# Mutating a nanobody against cofilin

The target was cofilin from Mortierellaceae.

Target sequence: MSSKEIRANGSQRFVVPKRHQMKASSGVQVAPDCLETYQSLKTQKQLKYIIFKITDDKKSIVLDKTGVDDKSLDSVKKYEAFVNELPQNDCRLAVYDFDYILEDDATKTQGQRNKIVFFFWAPDDGASIKAKMLYASSKDALRKTLVGAGPDVQGNDLAGVAYESVLDKIMRSK

Starting nanobody, numbered sequentially rather than by an antibody scheme: QVQLQESGGGLVQAGGSLRLSCAASGNTGGANFMGWYRQAPGKEREFVAAIERSGSAFYADSVKGRFTISRDNAKNTVYLQMNSLKPEDTAVYYCASGLLEYWGQGTQVTVSS

The two are predicted to dock like this:
Amino acid sequence: MSSKEIRANGSQRFVVPKRHQMKASSGVQVAPDCLETYQSLKTQKQLKYIIFKITDDKKSIVLDKTGVDDKSLDSVKKYEAFVNELPQNDCRLAVYDFDYILEDDATKTQGQRNKIVFFFWAPDDGASIKAKMLYASSKDALRKTLVGAGPDVQGNDLAGVAYESVLDKIMRSK
Amino acid sequence: QVQLQESGGGLVQAGGSLRLSCAASGNTGGANFMGWYRQAPGKEREFVAAIERSGSAFYADSVKGRFTISRDNAKNTVYLQMNSLKPEDTAVYYCASGLLEYWGQGTQVTVSS
């Protein structure tokens, strides 16, 4: 019988892996049309948002919904229309071409800015733990294909994806 | 911002038991999702178990019936009771919160035959 050796303390190792190296991957694959459709948003400016989902067999990330820019709405109402498409009882991944008005305090001029924002929608009270885990371990497979997307936003409730909350994250990431 | 601190790792014989703890600190009122992942040298990090604030729990097939996850919401602490340990359970065990947004530094578990 080999002897036991117990090292029951919290200071055994201080090597902290970098955030991207700490990923747990589900092995899902990204359907080819996800990247094609992203180019319609990023480069061709034909879409305002794309919502992605994982297929029921848990093997693929695919398109769920897309939306075009409704120029009759202001920036906040456009964004709220996108948020209303997120399911309350499931997870999603998404990109939104987030527009906002930035005022220069020195000149008092205003200019419209745009930033593509990546969303991980995982409602705390609506989505199952199994769905949250699957999406959490799958999101980076999609995220790495979305070159040019700016800040990442994880939404666990509507407050976490409110317009002002996302704007604040954009401003902090400059 | 959440900080996670694991404890309870060590060296144990096959068939033995260990109890891991992960204390969360920071001002979120306790994260809803808390879980355990593990990584053996040269292998990908893999899911072990997760639990929500409600007590709803989910386990990897490789540990069902041997491992039990639990939590104390008042202490923002999650526990992993590991019974009937096997050499293949040898790994660094990481606590995760915020659906993989926050990670602890890890605690080594070594199971000798």

Binding was never measured; every structure and outcome here came from a prediction model.

## Round 1: S56Y, F58Y, G98L and L99I

In silico, the affinity of the variant carrying S56Y, F58Y, G98L and L99I fell far below that of the starting design. Originally, in the binder's CDR2, S56 grazed target I129 and F58 lay against target K130 and M133. In CDR3, the G98 backbone hydrogen-bonded to target Q154, while L99 rested on target F120 and K132. The variant could not be placed reliably, so its contacts offered no explanation, and all four mutations were dropped.

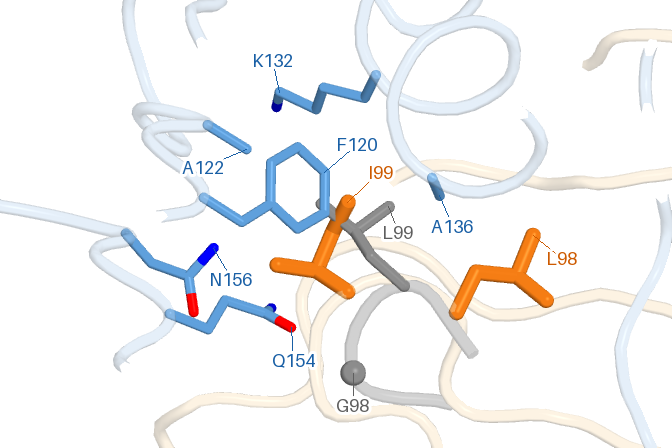
L99I and G98L are overlaid on the earlier pose near target F120, K132 and Q154, with old side chains gray, new ones orange and target residues blue. The close-ups each come from a single predicted structure, whose polar contacts are dashed; the text counts only contacts that most of the models share.

## Round 2: I51M, G98Y, L100W and E101Y

With I51M, G98Y, L100W and E101Y, the binder was predicted to bind far less strongly. Beforehand, binder I51 had brushed target I129, G98 and E101 had met target Q154, and L100 had leaned on target A136. No dependable pose emerged afterward. Three new aromatic side chains may have crowded CDR3, but no single mutation could be blamed. The starting design stayed.

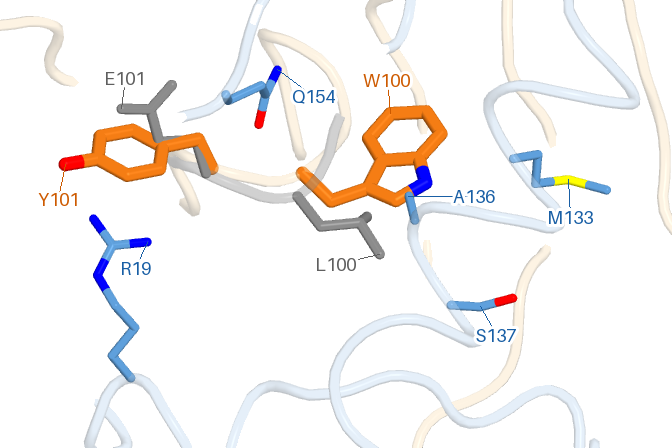
L100W and E101Y are overlaid on the earlier pose near target M133, A136 and Q154.

## Round 3: F58L

According to the prediction, F58L made the binder better at holding the target. The CDR2 phenylalanine had contacted target K130 and M133; leucine kept both and added target I129 as the pose shifted. A smaller, branched side chain probably fitted this helical surface more easily than a flat ring while remaining hydrophobic. This became the best design so far.

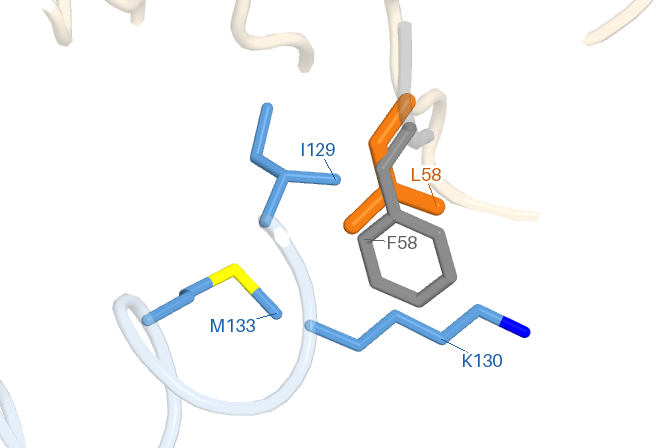
F58L is shown beside target I129, K130 and M133.

## Round 4: G30N, I51E, L99F and E101N

Together, G30N, I51E, L99F and E101N seemed unfavorable to predicted binding. Binder F99 kept leucine's partners, target F120 and K132, added A122, A136 and Q154, and made a backbone hydrogen bond to K139. Binder N101 replaced a light touch on target Q154 with hydrogen bonds to target R19 and K139. Binder N30 and E51 only skimmed the surface.

Elsewhere, binder E52 gained packing against target K132, but binder N32 lost its packing against target D124. That loss or the new charge at binder position 51 might have outweighed the gains. The set was discarded.

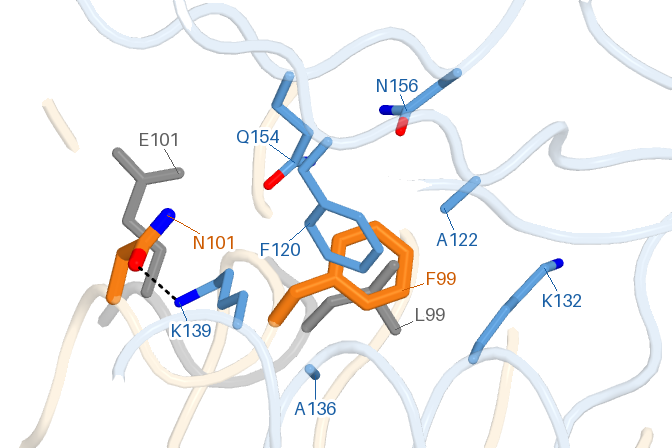
L99F and E101N are shown with target F120, K132, A136, K139 and Q154.

## Round 5: G98S

The binder carrying G98S roughly matched the best design so far in modelled binding. Glycine at this CDR3 position now only grazed target Q154, and serine did the same. A small side chain was apparently tolerated without adding anything useful, and glycine stayed.

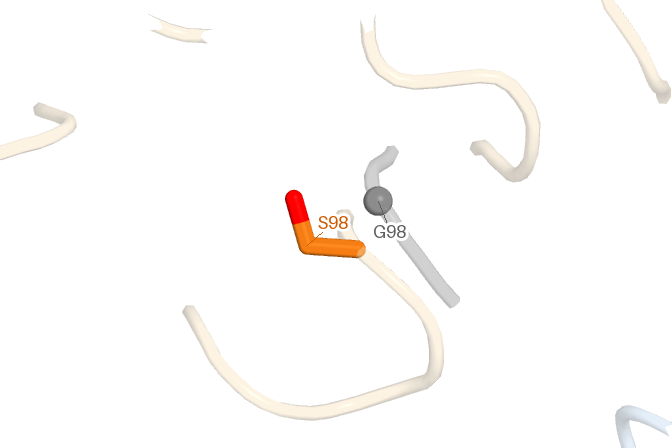
G98S is shown with no target residue near enough to draw.

## Round 6: L99I

The L99I variant's computed affinity declined relative to the best design so far. Isoleucine preserved the contacts with target F120 and K132 and added A136, so the contacts did not explain the decline. The two side chains are equal in size but branch at different atoms, which suggested that this site was sensitive to shape. Leucine was retained.

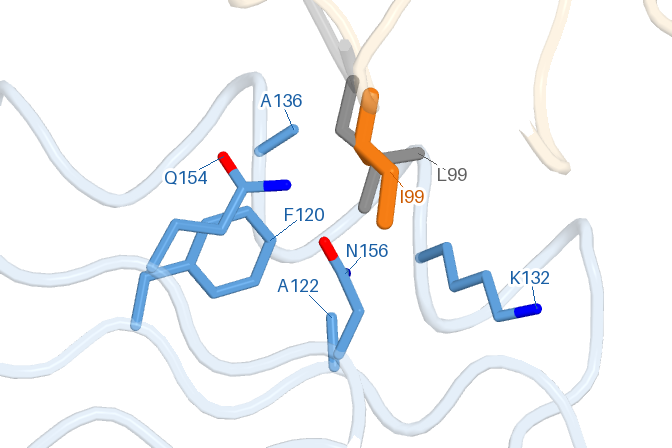
L99I is shown among target F120, K132 and A136.

## Round 7: L99M

After L99M, the binder was expected to bind less strongly. Methionine also kept target F120 and K132, and reached Q154, but binder framework residue W103 lost contact with target K23. As with isoleucine, being hydrophobic and touching more residues did not seem sufficient. The F58L design remained the best so far.

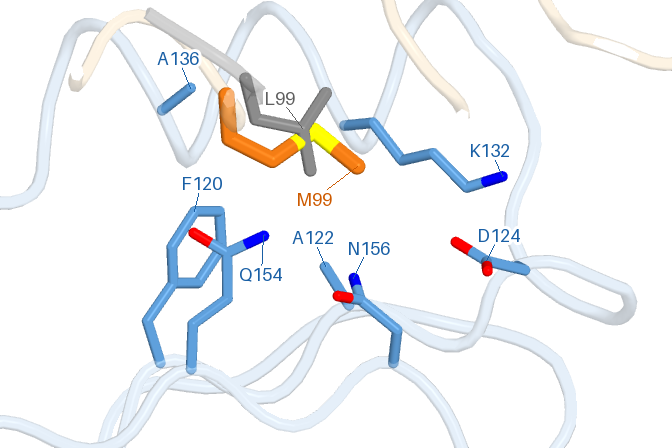
L99M is shown among target F120, K132 and Q154.

## Round 8: G29R, S54N, G98S and L100F

The prediction indicated that G29R, S54N, G98S and L100F together improved the binder's hold on the target. Binder L100 had sat against target A136 and S137, whereas F100 spanned M22, M133 and A136, nonpolar partners well suited to an aromatic ring. Binder S98 made a backbone hydrogen bond to target Q154, while R29 and N54 found no steady partner.

The pose moved too. Binder Y37 traded target A24 for M133, and binder R45 let go of target M22. Binder E52 and E101 gained packing against target K132 and Q154, respectively. L100F was a plausible contributor, though it was not tested alone. All four mutations were carried forward.

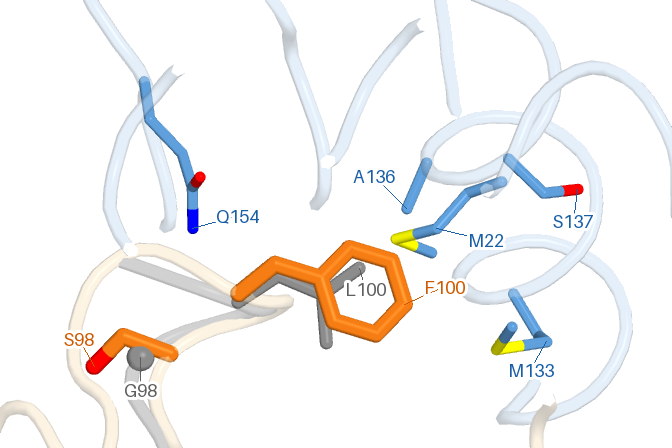
L100F and G98S are shown near target M22, M133, A136 and Q154, with the old binder overlaid on the new pose.

## Round 9: A50L, E52I, S98T and F100Y

Placed in the best design so far, A50L, E52I, S98T and F100Y appeared highly unfavorable to modelled binding. No reliable pose was found. E52I removed the charge that had paired with target K132, and F100Y added a hydroxyl to a ring with nonpolar neighbors. A50L enlarged a residue beside target I129, and S98T added a branch near target Q154. Any of these could have mattered, and none was kept.

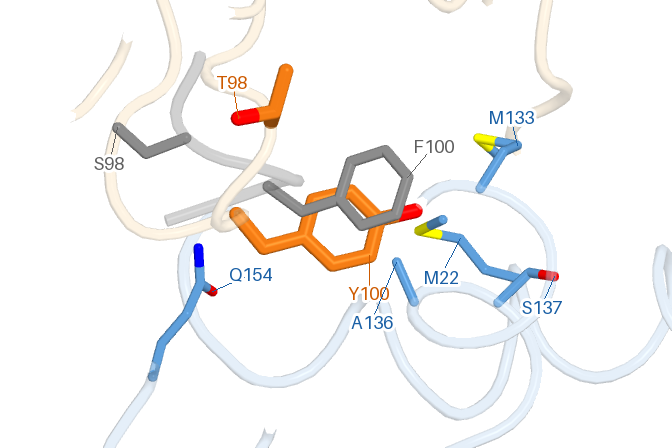
F100Y and S98T are overlaid on the earlier pose near target M22, M133, A136 and Q154.

## Round 10: S56D

Carrying S56D, the binder performed about as well as the best design so far in predicted binding. Aspartate, like serine, merely brushed target I129. As the pose shifted, binder R45 and Y94 picked up target M22 while F100 lost it, and binder L99 reached target A136. These exchanges may have balanced out, and serine stayed.

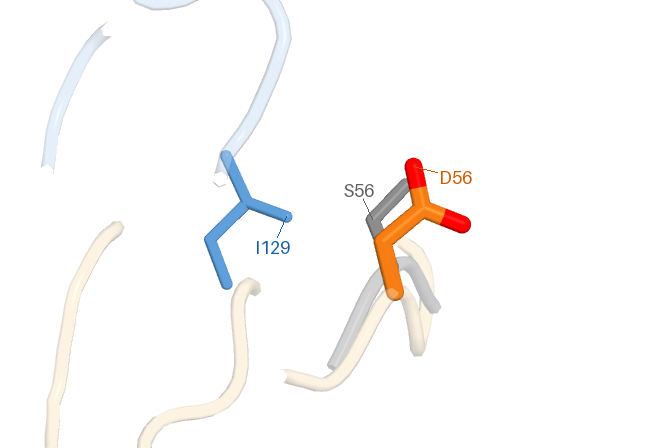
S56D is shown next to target I129.

## Round 11: F100V

In silico, the F100V variant's affinity dropped below that of the best design so far. The ring had nestled against target M22, M133 and A136, but valine made only glancing contact with A136, K139 and Q154. In the shifted pose, binder F33 gained target M133, and binder S98 gained hydrogen bonds to target Q154 and N156. These apparently could not replace the larger side chain's packing, and phenylalanine was kept.

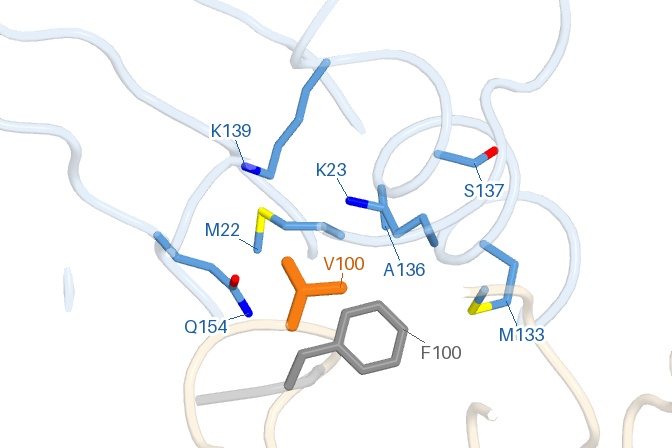
F100V is shown with target M22, M133, A136, K139 and Q154.

## Round 12: T28K and S56D

With T28K and S56D, the binder was predicted to bind about as strongly as before. Position 28 in CDR1 had no lasting target contact as either residue, and binder position 56 again just skimmed target I129. The pose shifted and binder S98 gained a hydrogen bond to target Q154, but neither new charge found a partner on the target. Both mutations were left behind.

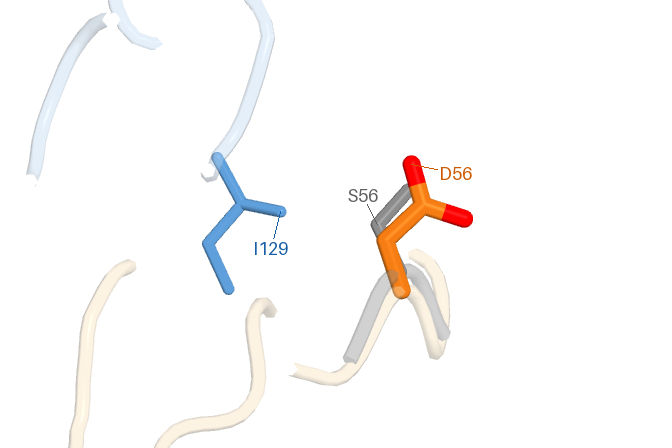
S56D is shown alongside target I129.

## Round 13: G30Y and A57T

According to the model, G30Y and A57T made the binder better at gripping the target. In CDR1, Y30 lightly touched target N156, where glycine had made no steady contact. In CDR2, T57 grazed target I129 just as alanine had. Binder S98 also gained a hydrogen bond to target N156.

Such light contacts suggested an indirect benefit, perhaps through loop shape, since replacing glycine restricts the backbone. The two effects could not be separated, and the pair entered the best design so far.

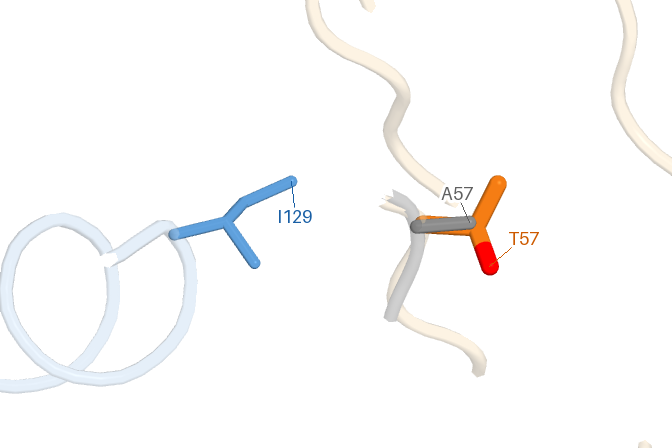
A57T is shown beside target I129.

## Round 14: L99F and E101N

L99F and E101N together seemed inconsequential for predicted binding. Binder F99 again added target A122, A136 and Q154 to leucine's contacts, and N101 hydrogen-bonded to target Q154 where glutamate had packed. The pose shifted, bringing binder F33 onto target M133. However, binder R29 lost a salt bridge it had by then formed with target D157, and binder S98 lost its hydrogen bonds to target Q154 and N156. Gains and losses plausibly cancelled, and the pair was not adopted.

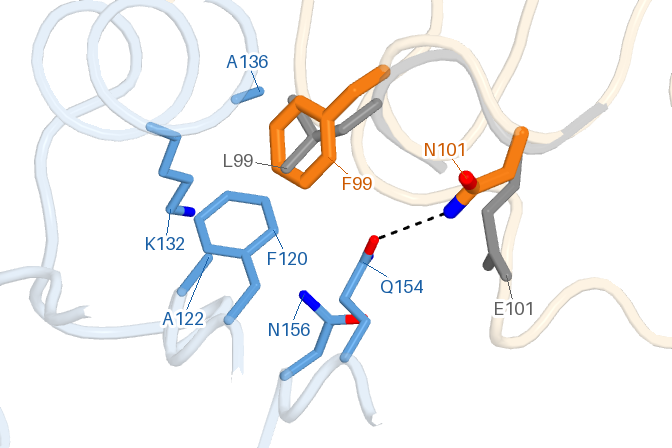
L99F and E101N are shown near target F120, K132, Q154 and N156, with the old binder overlaid on the new pose.

## Round 15: L58I

The binder carrying L58I was about level with the best design so far in computed binding. Isoleucine covered the same target residues, I129, K130 and M133, while a pose shift brought binder F33 against target M133. Unlike binder position 99, this site appeared to accept either branching pattern. Leucine stayed.

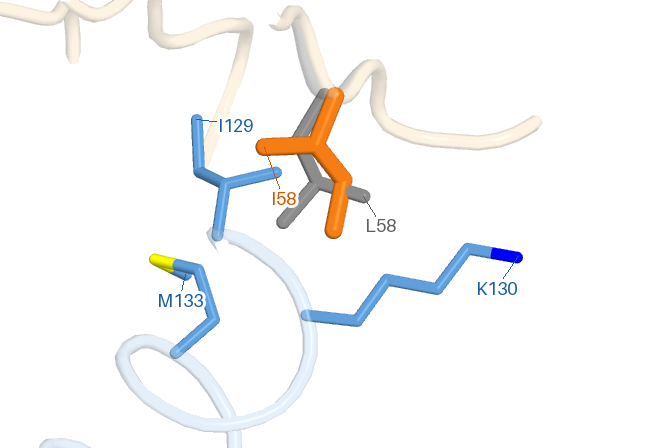
L58I is shown beside target I129, K130 and M133.

## The final design

The overall best design came from round 13 and carried G29R, G30Y, S54N, A57T, F58L, G98S and L100F. Its predicted binding was far better than the starting design's, and its interface was modelled with confidence.

Final sequence: QVQLQESGGGLVQAGGSLRLSCAASGNTRYANFMGWYRQAPGKEREFVAAIERNGSTLYADSVKGRFTISRDNAKNTVYLQMNSLKPEDTAVYYCASSLFEYWGQGTQVTVSS

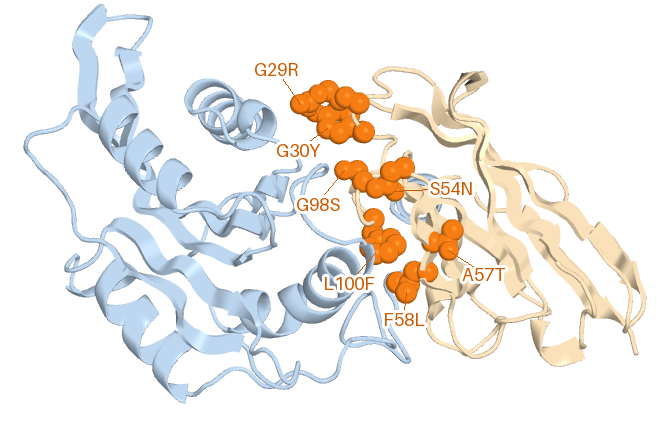
The final complex is shown with the target pale blue, the binder pale orange and side chains that differ from the start as orange spheres.

## What this target wants from a binder

The predictions favored hydrophobic coverage of the target helix bearing I129, M133 and A136, supplied by binder F33, F47, L58 and F100. At binder position 58, leucine did better than phenylalanine, and isoleucine served about as well as leucine. At 100, phenylalanine did better than valine and joined binder Y37 against target M22. At 99, facing target F120 and K132, no tested replacement improved on leucine.

Around this core, the favored design paired opposite charges: binder E52 with target K132, and binder R29 with target D157. Small polar residues supplied hydrogen bonds, from binder N32 to target D124 and from binder S98 to target Q154 and N156. Binder Y30 and T57 were favored as a pair despite their light contacts.

The predictions argued against isoleucine or methionine at binder position 99 and valine at 100. Every variant with something larger than serine at 98 also lacked a reliable pose, although each carried other mutations, so keeping that position small looked prudent but remained unproven.